The target is a bacterial plasmid stabilization protein.

Target sequence: MKVIFTEEARQDLFAIGDYIAGDNPRRALTFVNELQAHCVSIGDFPESSPLLSRHEETKIRRAVHGSYAIFYVGGLEAVIILRVLNSSMNYERFLFEE

Starting binder sequence: NLEEEFEEIFGGGNGKPILQAVKEAVEEEEKKRPLSDEEIIEFIVEIFKKLFGEVFTEEELRKAARIAFEIIQ

The two are predicted to dock like this:
Amino acid sequence: MKVIFTEEARQDLFAIGDYIAGDNPRRALTFVNELQAHCVSIGDFPESSPLLSRHEETKIRRAVHGSYAIFYVGGLEAVIILRVLNSSMNYERFLFEE
Amino acid sequence: NLEEEFEEIFGGGNGKPILQAVKEAVEEEEKKRPLSDEEIIEFIVEIFKKLFGEVFTEEELRKAARIAFEIIQ
């Protein structure tokens, strides 16, 4: 199944790479490649990650990648990556308030 | 200015850490052999494709690479 990134998800991935590069430039290059590949791989099994607890009606699912979480929905013909956030973040603020 | 144009392609962050990582990667590649300007630009394009090739279009990444090339000179 095709995978599509929202504008916010694109910005999230860039910001993650930029943040890691400030500490470890070589690791930023490999980590973002791995994270992007994980996002794309969700298209193979879009229902494999659990629905968000207490928000199941939204149909948003959460996949884990290290200290990051990938938030997505399955559309009719594509998986839509909504956000990619550090797991320490209050994801409800980023998904539901803006 | 070039730094603002670079940041606008990606829509977030300041981009300086990534630009520094690109600069270091180019310097390491040039230790192997001298590269022309166009070879350096293509090398940067390949870096950006590995990072974001499934996320941003090739056109966006090529524009970013040309800007990055000008900044790191």

All structures and binding effects here are computed predictions, and none was measured.

Round 1 makes G12K and E24W. With the starting design as the baseline, the pair lowers predicted affinity. Binder G12, in the loop after helix 1, only grazes target F14, and lysine there finds no lasting partner. In helix 2, E24 brushes target P25, while W24 lies against target R26. That new contact brings no net gain, and the cost could come from either the bulky ring or the loss of a flexible glycine.

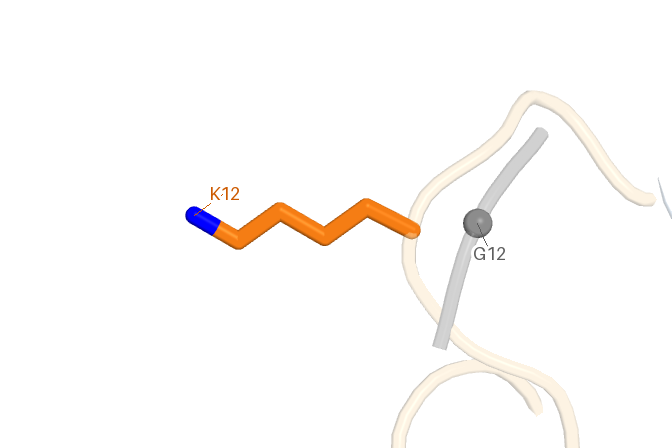
G12K, with no target residue near enough to draw; close-ups show the old side chain in gray, the new one in orange and target residues in blue. These views use one predicted model apiece and draw its polar contacts as dashes; the description keeps to bonds found in a majority of the models.

In round 2, under F6W and K49R, predicted binding is much worse. Binder position 6, in helix 1, rests against target F14 with either ring. Position 49, in helix 3, hardly reaches target Q36 as lysine or arginine. These unchanged contacts do not explain the drop.

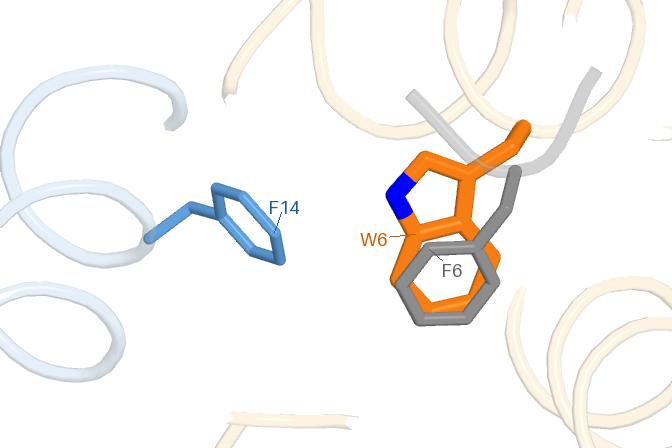
F6W beside target F14.

Round 3 tries F10H and P17M, and what they do to modelled binding is weaken it greatly. H10, in helix 1, still meets target F14, though with a smaller, more polar ring. M17, near the start of helix 2, keeps proline's contacts with target D18, A21 and G22 and adds a backbone hydrogen bond with D18, while binder G15 loses its own. A poorer partner for F14 or a shifted loop could be responsible.

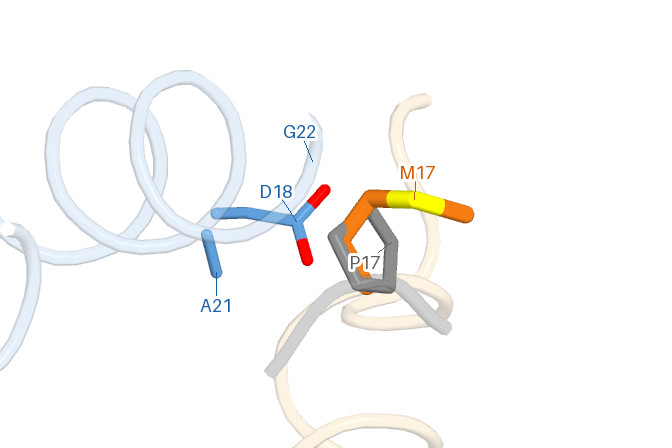
P17M with target D18, A21 and G22.

Looking at L51K and E54Q in round 4, the computed binding verdict is strongly unfavorable. Both sit in helix 3, where L51 lies against target L29 and V32, and E54 touches target Q36 and V40 and forms a backbone hydrogen bond with Q36. The variant cannot be placed reliably on the target. A charged lysine facing two hydrophobic side chains is a plausible cause, though E54Q may contribute.

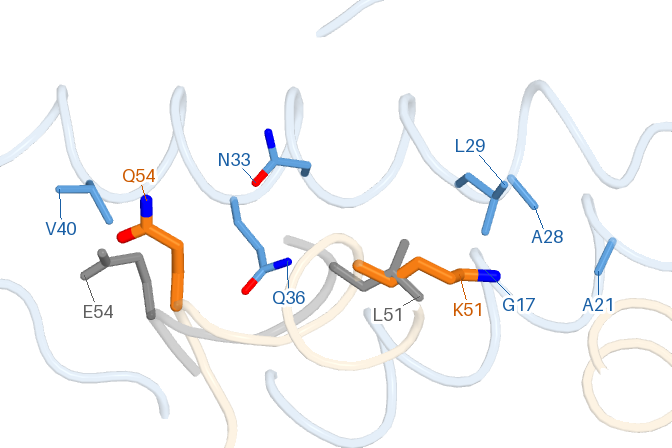
L51K and E54Q among target residues including L29, N33, Q36 and V40.

Round 5, P17V — predicted call: much worse. Binder P17 sits close against target D18, A21 and G22, and with valine the binding arrangement becomes uncertain. This change comes alone, so the loss is its own. A side chain that branches next to the backbone may fit poorly so near the target helix.

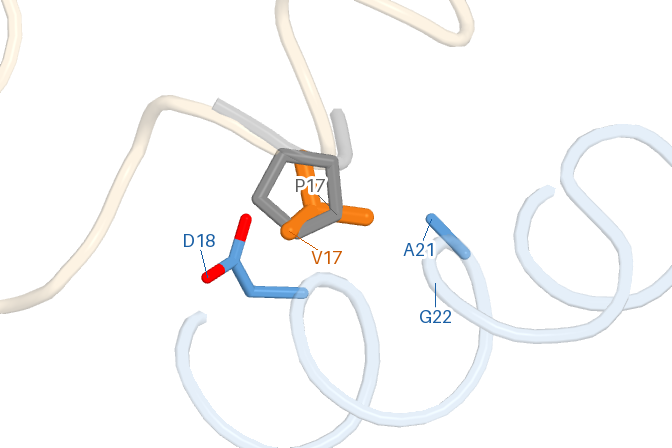
P17V facing target D18, A21 and G22.

Note on round 6, G13R with P17V: expected binding goes down sharply. G13, in the binder's first loop, makes only glancing contact with target F14 and D18. Arginine might in principle pair with D18, but again no dependable complex emerges. Valine alone already does this much harm, so all that can be said of R13 is that it offers no rescue.

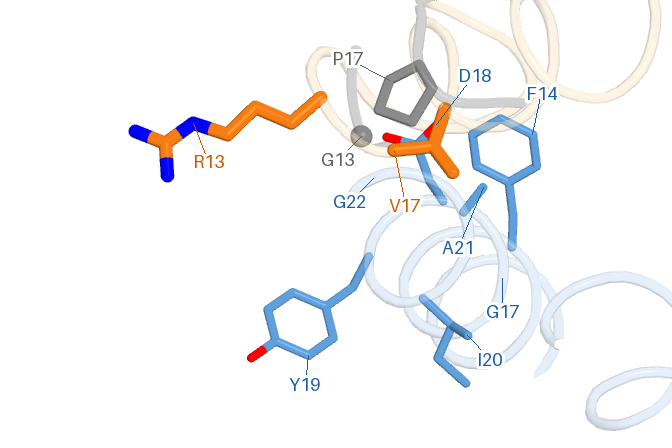
P17V and G13R laid onto the earlier design's pose, near target residues including F14, D18, A21 and G22.

Round 7 brings I9V and F10K, which greatly lower predicted affinity relative to the running best. In helix 1, I9 skims target R10 and F10 leans on target F14, but neither replacement holds a contact. Binder L2 and E5 meet F14 instead, while G15 loses its hydrogen bond with target D18 and I18 leaves target G17. Helix 1 seems to settle differently, perhaps because lysine cannot supply the aromatic surface that F14 had.

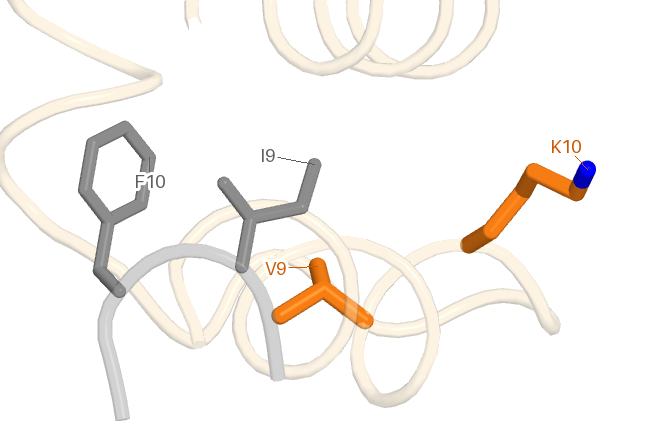
F10K and I9V, with the old binder laid onto the new pose and no target residue close enough to draw.

Under round 8's F56D, modelled binding is far worse. F56, in the loop after helix 3, lies against target R10. Aspartate could be expected to attract that arginine, yet it makes no stable contact. Binder K50 also loses its backbone hydrogen bonds with target N33 and Q36, and F52 leaves target V32, although I47 gains target L29. The ring probably both supports R10 and helps position the end of helix 3.

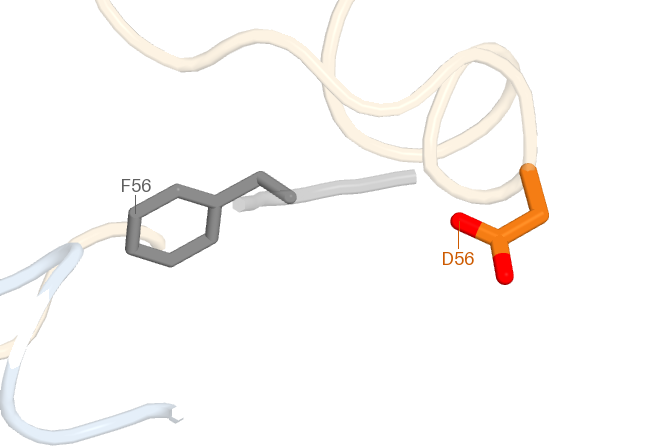
F56D, with the old binder laid onto the new pose and no target residue within drawing range.

What F10Y and G11Y do to computed binding in round 9 is weaken it severely. Beforehand, binder F10 contacts target F14, and G11, at the start of the loop, just brushes target Q11. With both tyrosines, the binder has no trustworthy placement. The added hydroxyl at position 10 or the large ring replacing glycine could each crowd this corner.

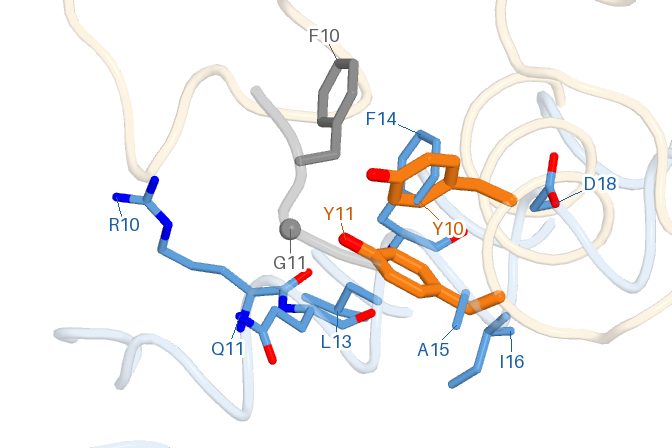
F10Y and G11Y laid onto the earlier design's pose, near target residues including R10, Q11, F14 and D18.

Looking at round 10's F10I and E28K, the predicted verdict is heavily unfavorable. Isoleucine keeps position 10 hydrophobic but removes the flat ring that meets target F14. E28, in helix 2, is just within reach of target R26, so lysine puts like charges near each other. The resulting complex is too uncertain to read, and either change could be the cause.

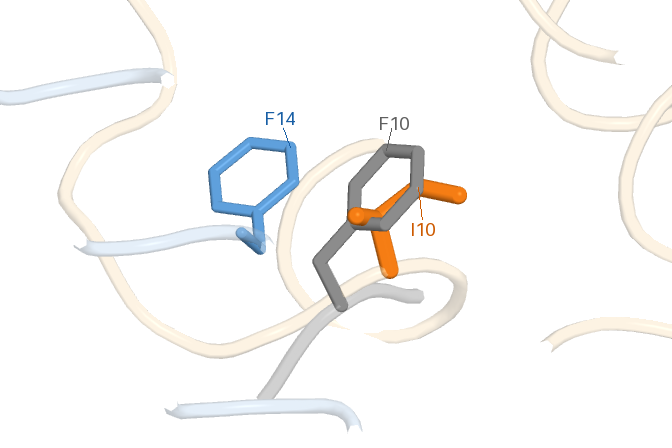
F10I next to target F14.

Round 11, F52L — modelled call: better. Leucine, in helix 3, keeps the contacts that phenylalanine makes with target F14 and V32. Elsewhere, binder I18 now reaches target A21, and I47 reaches target L29. A smaller side chain that is still hydrophobic may let the neighboring helices settle closer to the target. F52L is carried forward in the new running best.

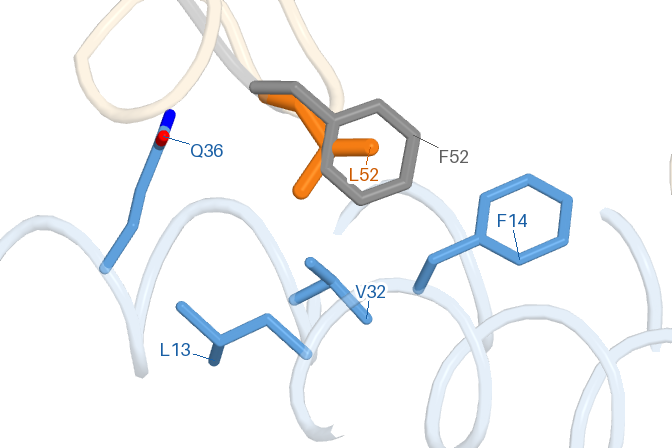
F52L with target L13, F14, V32 and Q36.

Note on F10Y and E60L in round 12: predicted binding falls steeply. F10 is a partner of target F14, and E60, in helix 4, forms a salt bridge with target R10 that leucine cannot make. The variant's position on the target is unresolved. Every replacement of F10 so far accompanies a large loss, but always with a second change, and here the missing charge is an equally reasonable suspect.

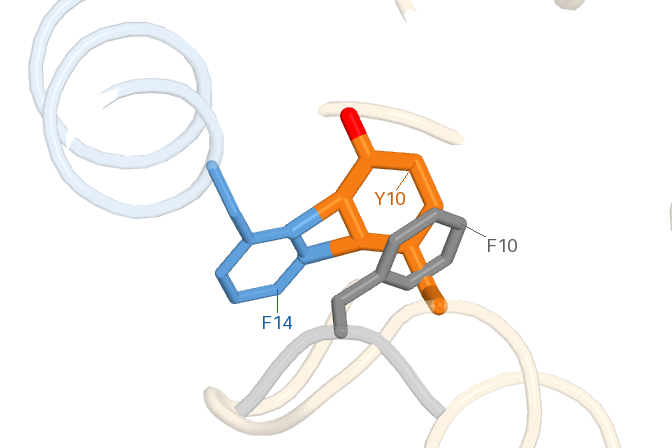
F10Y alongside target F14.

Round 13 makes P17G, which keeps predicted affinity at about the level of the running best. Glycine gives up proline's close fit against target D18, A21 and G22, and binder I18 loses target A21. In return, binder G17 and K16 each form a backbone hydrogen bond with target D18. Unlike proline, glycine has a backbone NH to donate, and it has none of valine's bulk. The gains and losses appear to cancel, and the change is not kept.

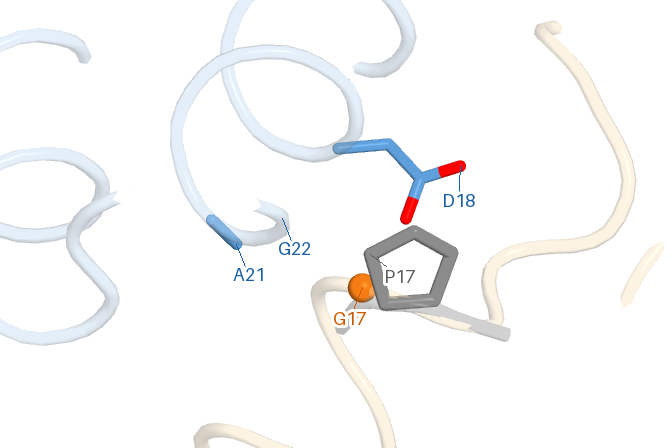
P17G opposite target D18, A21 and G22.

Under A21S and E54H in round 14, computed binding is much worse. Binder A21, in helix 2, offers a methyl group to target P25, and E54 lies along target Q36 and V40, with a backbone hydrogen bond to Q36. The variant yields no credible complex. Serine adds polarity to a small nonpolar contact, while histidine swaps a flexible acid for a ring, and their effects cannot be separated.

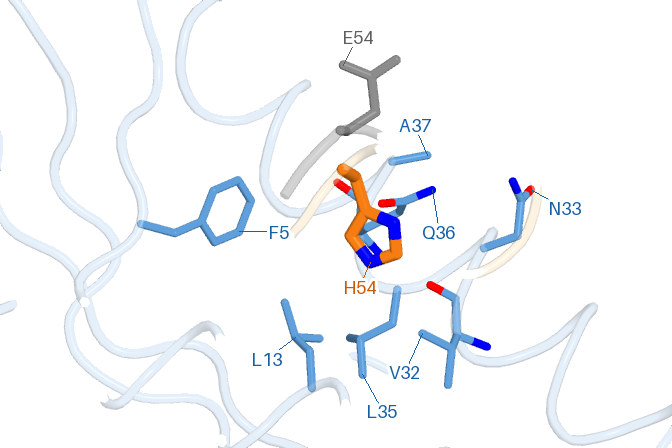
E54H laid onto the earlier design's pose, near target residues including F5, L13, V32 and Q36.

What round 15's N14P and K16R do to expected binding is leave it roughly as is. Binder N14, in the loop, and K16, at the start of helix 2, both only graze target D18. P14 has no lasting contact, and R16 stays marginal. Binder G15 loses its hydrogen bond with D18 and I47 loses target L29, at little apparent cost. Neither change is retained.

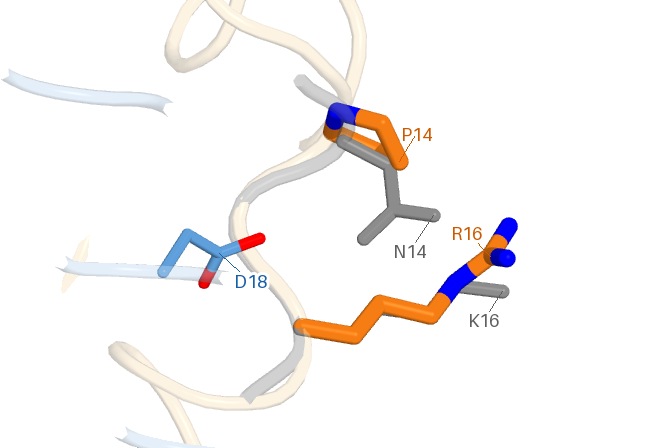
K16R and N14P near target D18.

Looking at E30L in round 16, the predicted verdict is essentially neutral. This helix 2 position has no regular contact with the target as glutamate or leucine, so the added hydrophobic surface presumably has nothing there to engage. The running best keeps E30.

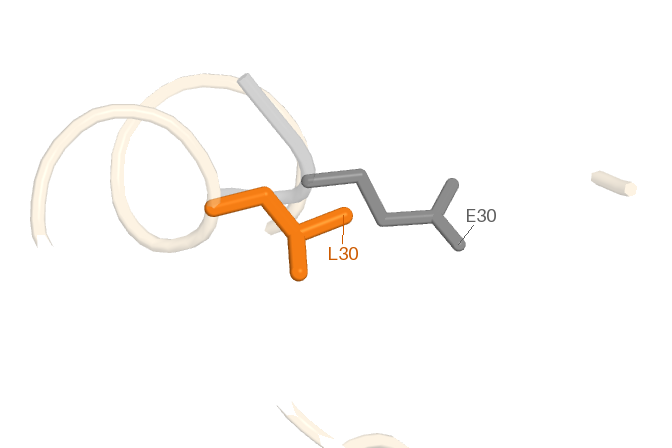
E30L, with no target residue near enough to show.

Round 17, I18M with L51T — computed call: better. In helix 2, M18 keeps isoleucine's contacts with target F14, G17 and D18, including the backbone hydrogen bond with D18, and trades target A21 for L29. In helix 3, T51 stays against target L29, lets go of V32 and gains a backbone hydrogen bond with Q36, while binder K50 loses its bond with target N33. The longer, flexible methionine may use room left by the smaller threonine, but neither change is tested alone. Both join the running best.

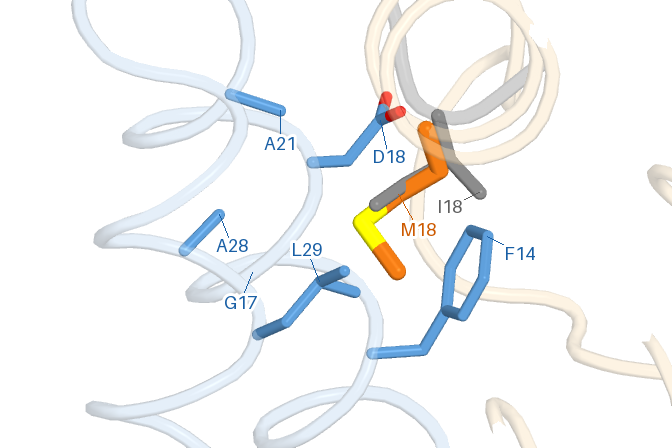
I18M among target F14, G17, D18, A21, A28 and L29.

Note on round 18, M18Y with F56Q: modelled binding drops a long way. Binder M18 fits among target F14, G17, D18 and L29, and F56 supports target R10. With both replaced, the binder has no well-defined placement. Tyrosine may be too broad and rigid for the methionine's space, and glutamine removes the same ring whose loss is costly in round 8.

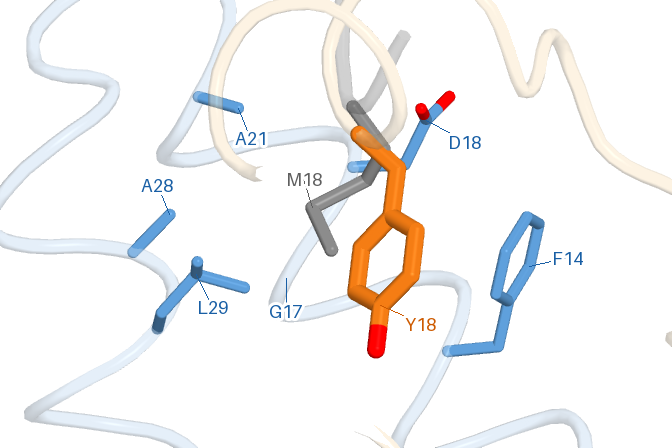
M18Y in the space around target F14, G17, D18 and L29.

Round 19 pairs P17G with K49M, raising predicted affinity over the running best. Glycine again exchanges proline's contacts with target D18, A21 and G22 for backbone hydrogen bonds from binder G17 and K16 to D18. Binder A21 also gains target L29. M49, like the lysine before it, scarcely reaches target Q36. Since P17G alone is neutral in round 13, the gain may come from K49M, from the presence of M18 and T51, or from the combination. Both changes are kept.

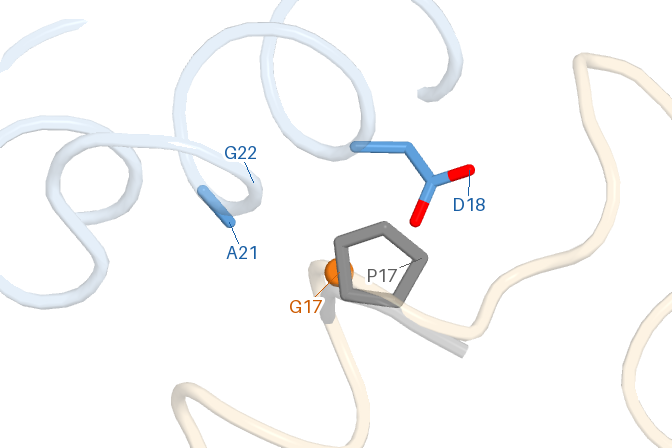
P17G with target D18, A21 and G22.

The best design overall carries P17G, I18M, K49M, L51T and F52L. It is predicted to bind far better than the starting design, with a confidently modelled interface.

Final binder sequence: NLEEEFEEIFGGGNGKGMLQAVKEAVEEEEKKRPLSDEEIIEFIVEIFMKTLGEVFTEEELRKAARIAFEIIQ

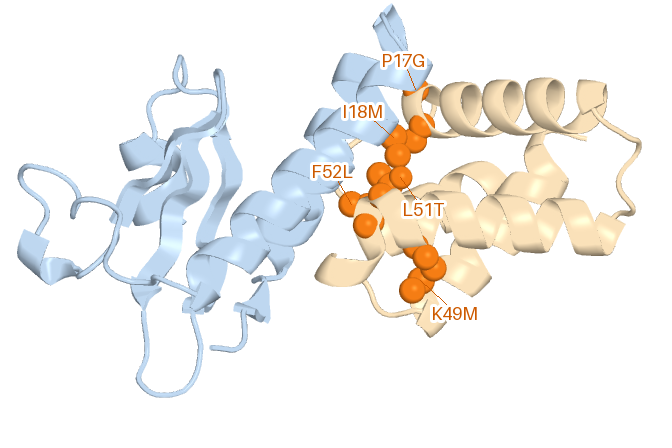
The whole final complex, with the target in pale blue, the binder in pale orange and side chains that differ from the start as orange spheres.

The predictions favor a binder that covers target F14, L29 and V32 with closely fitted, mostly nonpolar side chains. Phenylalanines at binder positions 6 and 10 meet F14, and flexible M18 spans F14 and L29. Small A21 meets target P25 and L29, with E24 beside P25 and I47 beside L29. Compact T51 touches L29 and V32, and at position 52, against V32, leucine is preferred to phenylalanine.

The favored polar contacts are largely backbone hydrogen bonds, linking binder residues 15 to 18 with target D18, and K50, T51, G53 and E54 with target Q36. Position 17 suits glycine or proline. Binder E54 also lies against target V40, and hydrophobic V55 fits against target F5, R10 and L13. Target R10 is best served in these models by the ring of F56 together with the negative charge of E60.

The clearest things to avoid are valine at position 17 and aspartate at 56, each predicted to be very costly alone. The evidence against replacing F6, F10, A21, E54 or E60, or placing tyrosine at 18 or lysine at 51, is less direct because it comes from paired changes. Hydrophobic bulk away from the interface, as at position 30, brings no predicted benefit.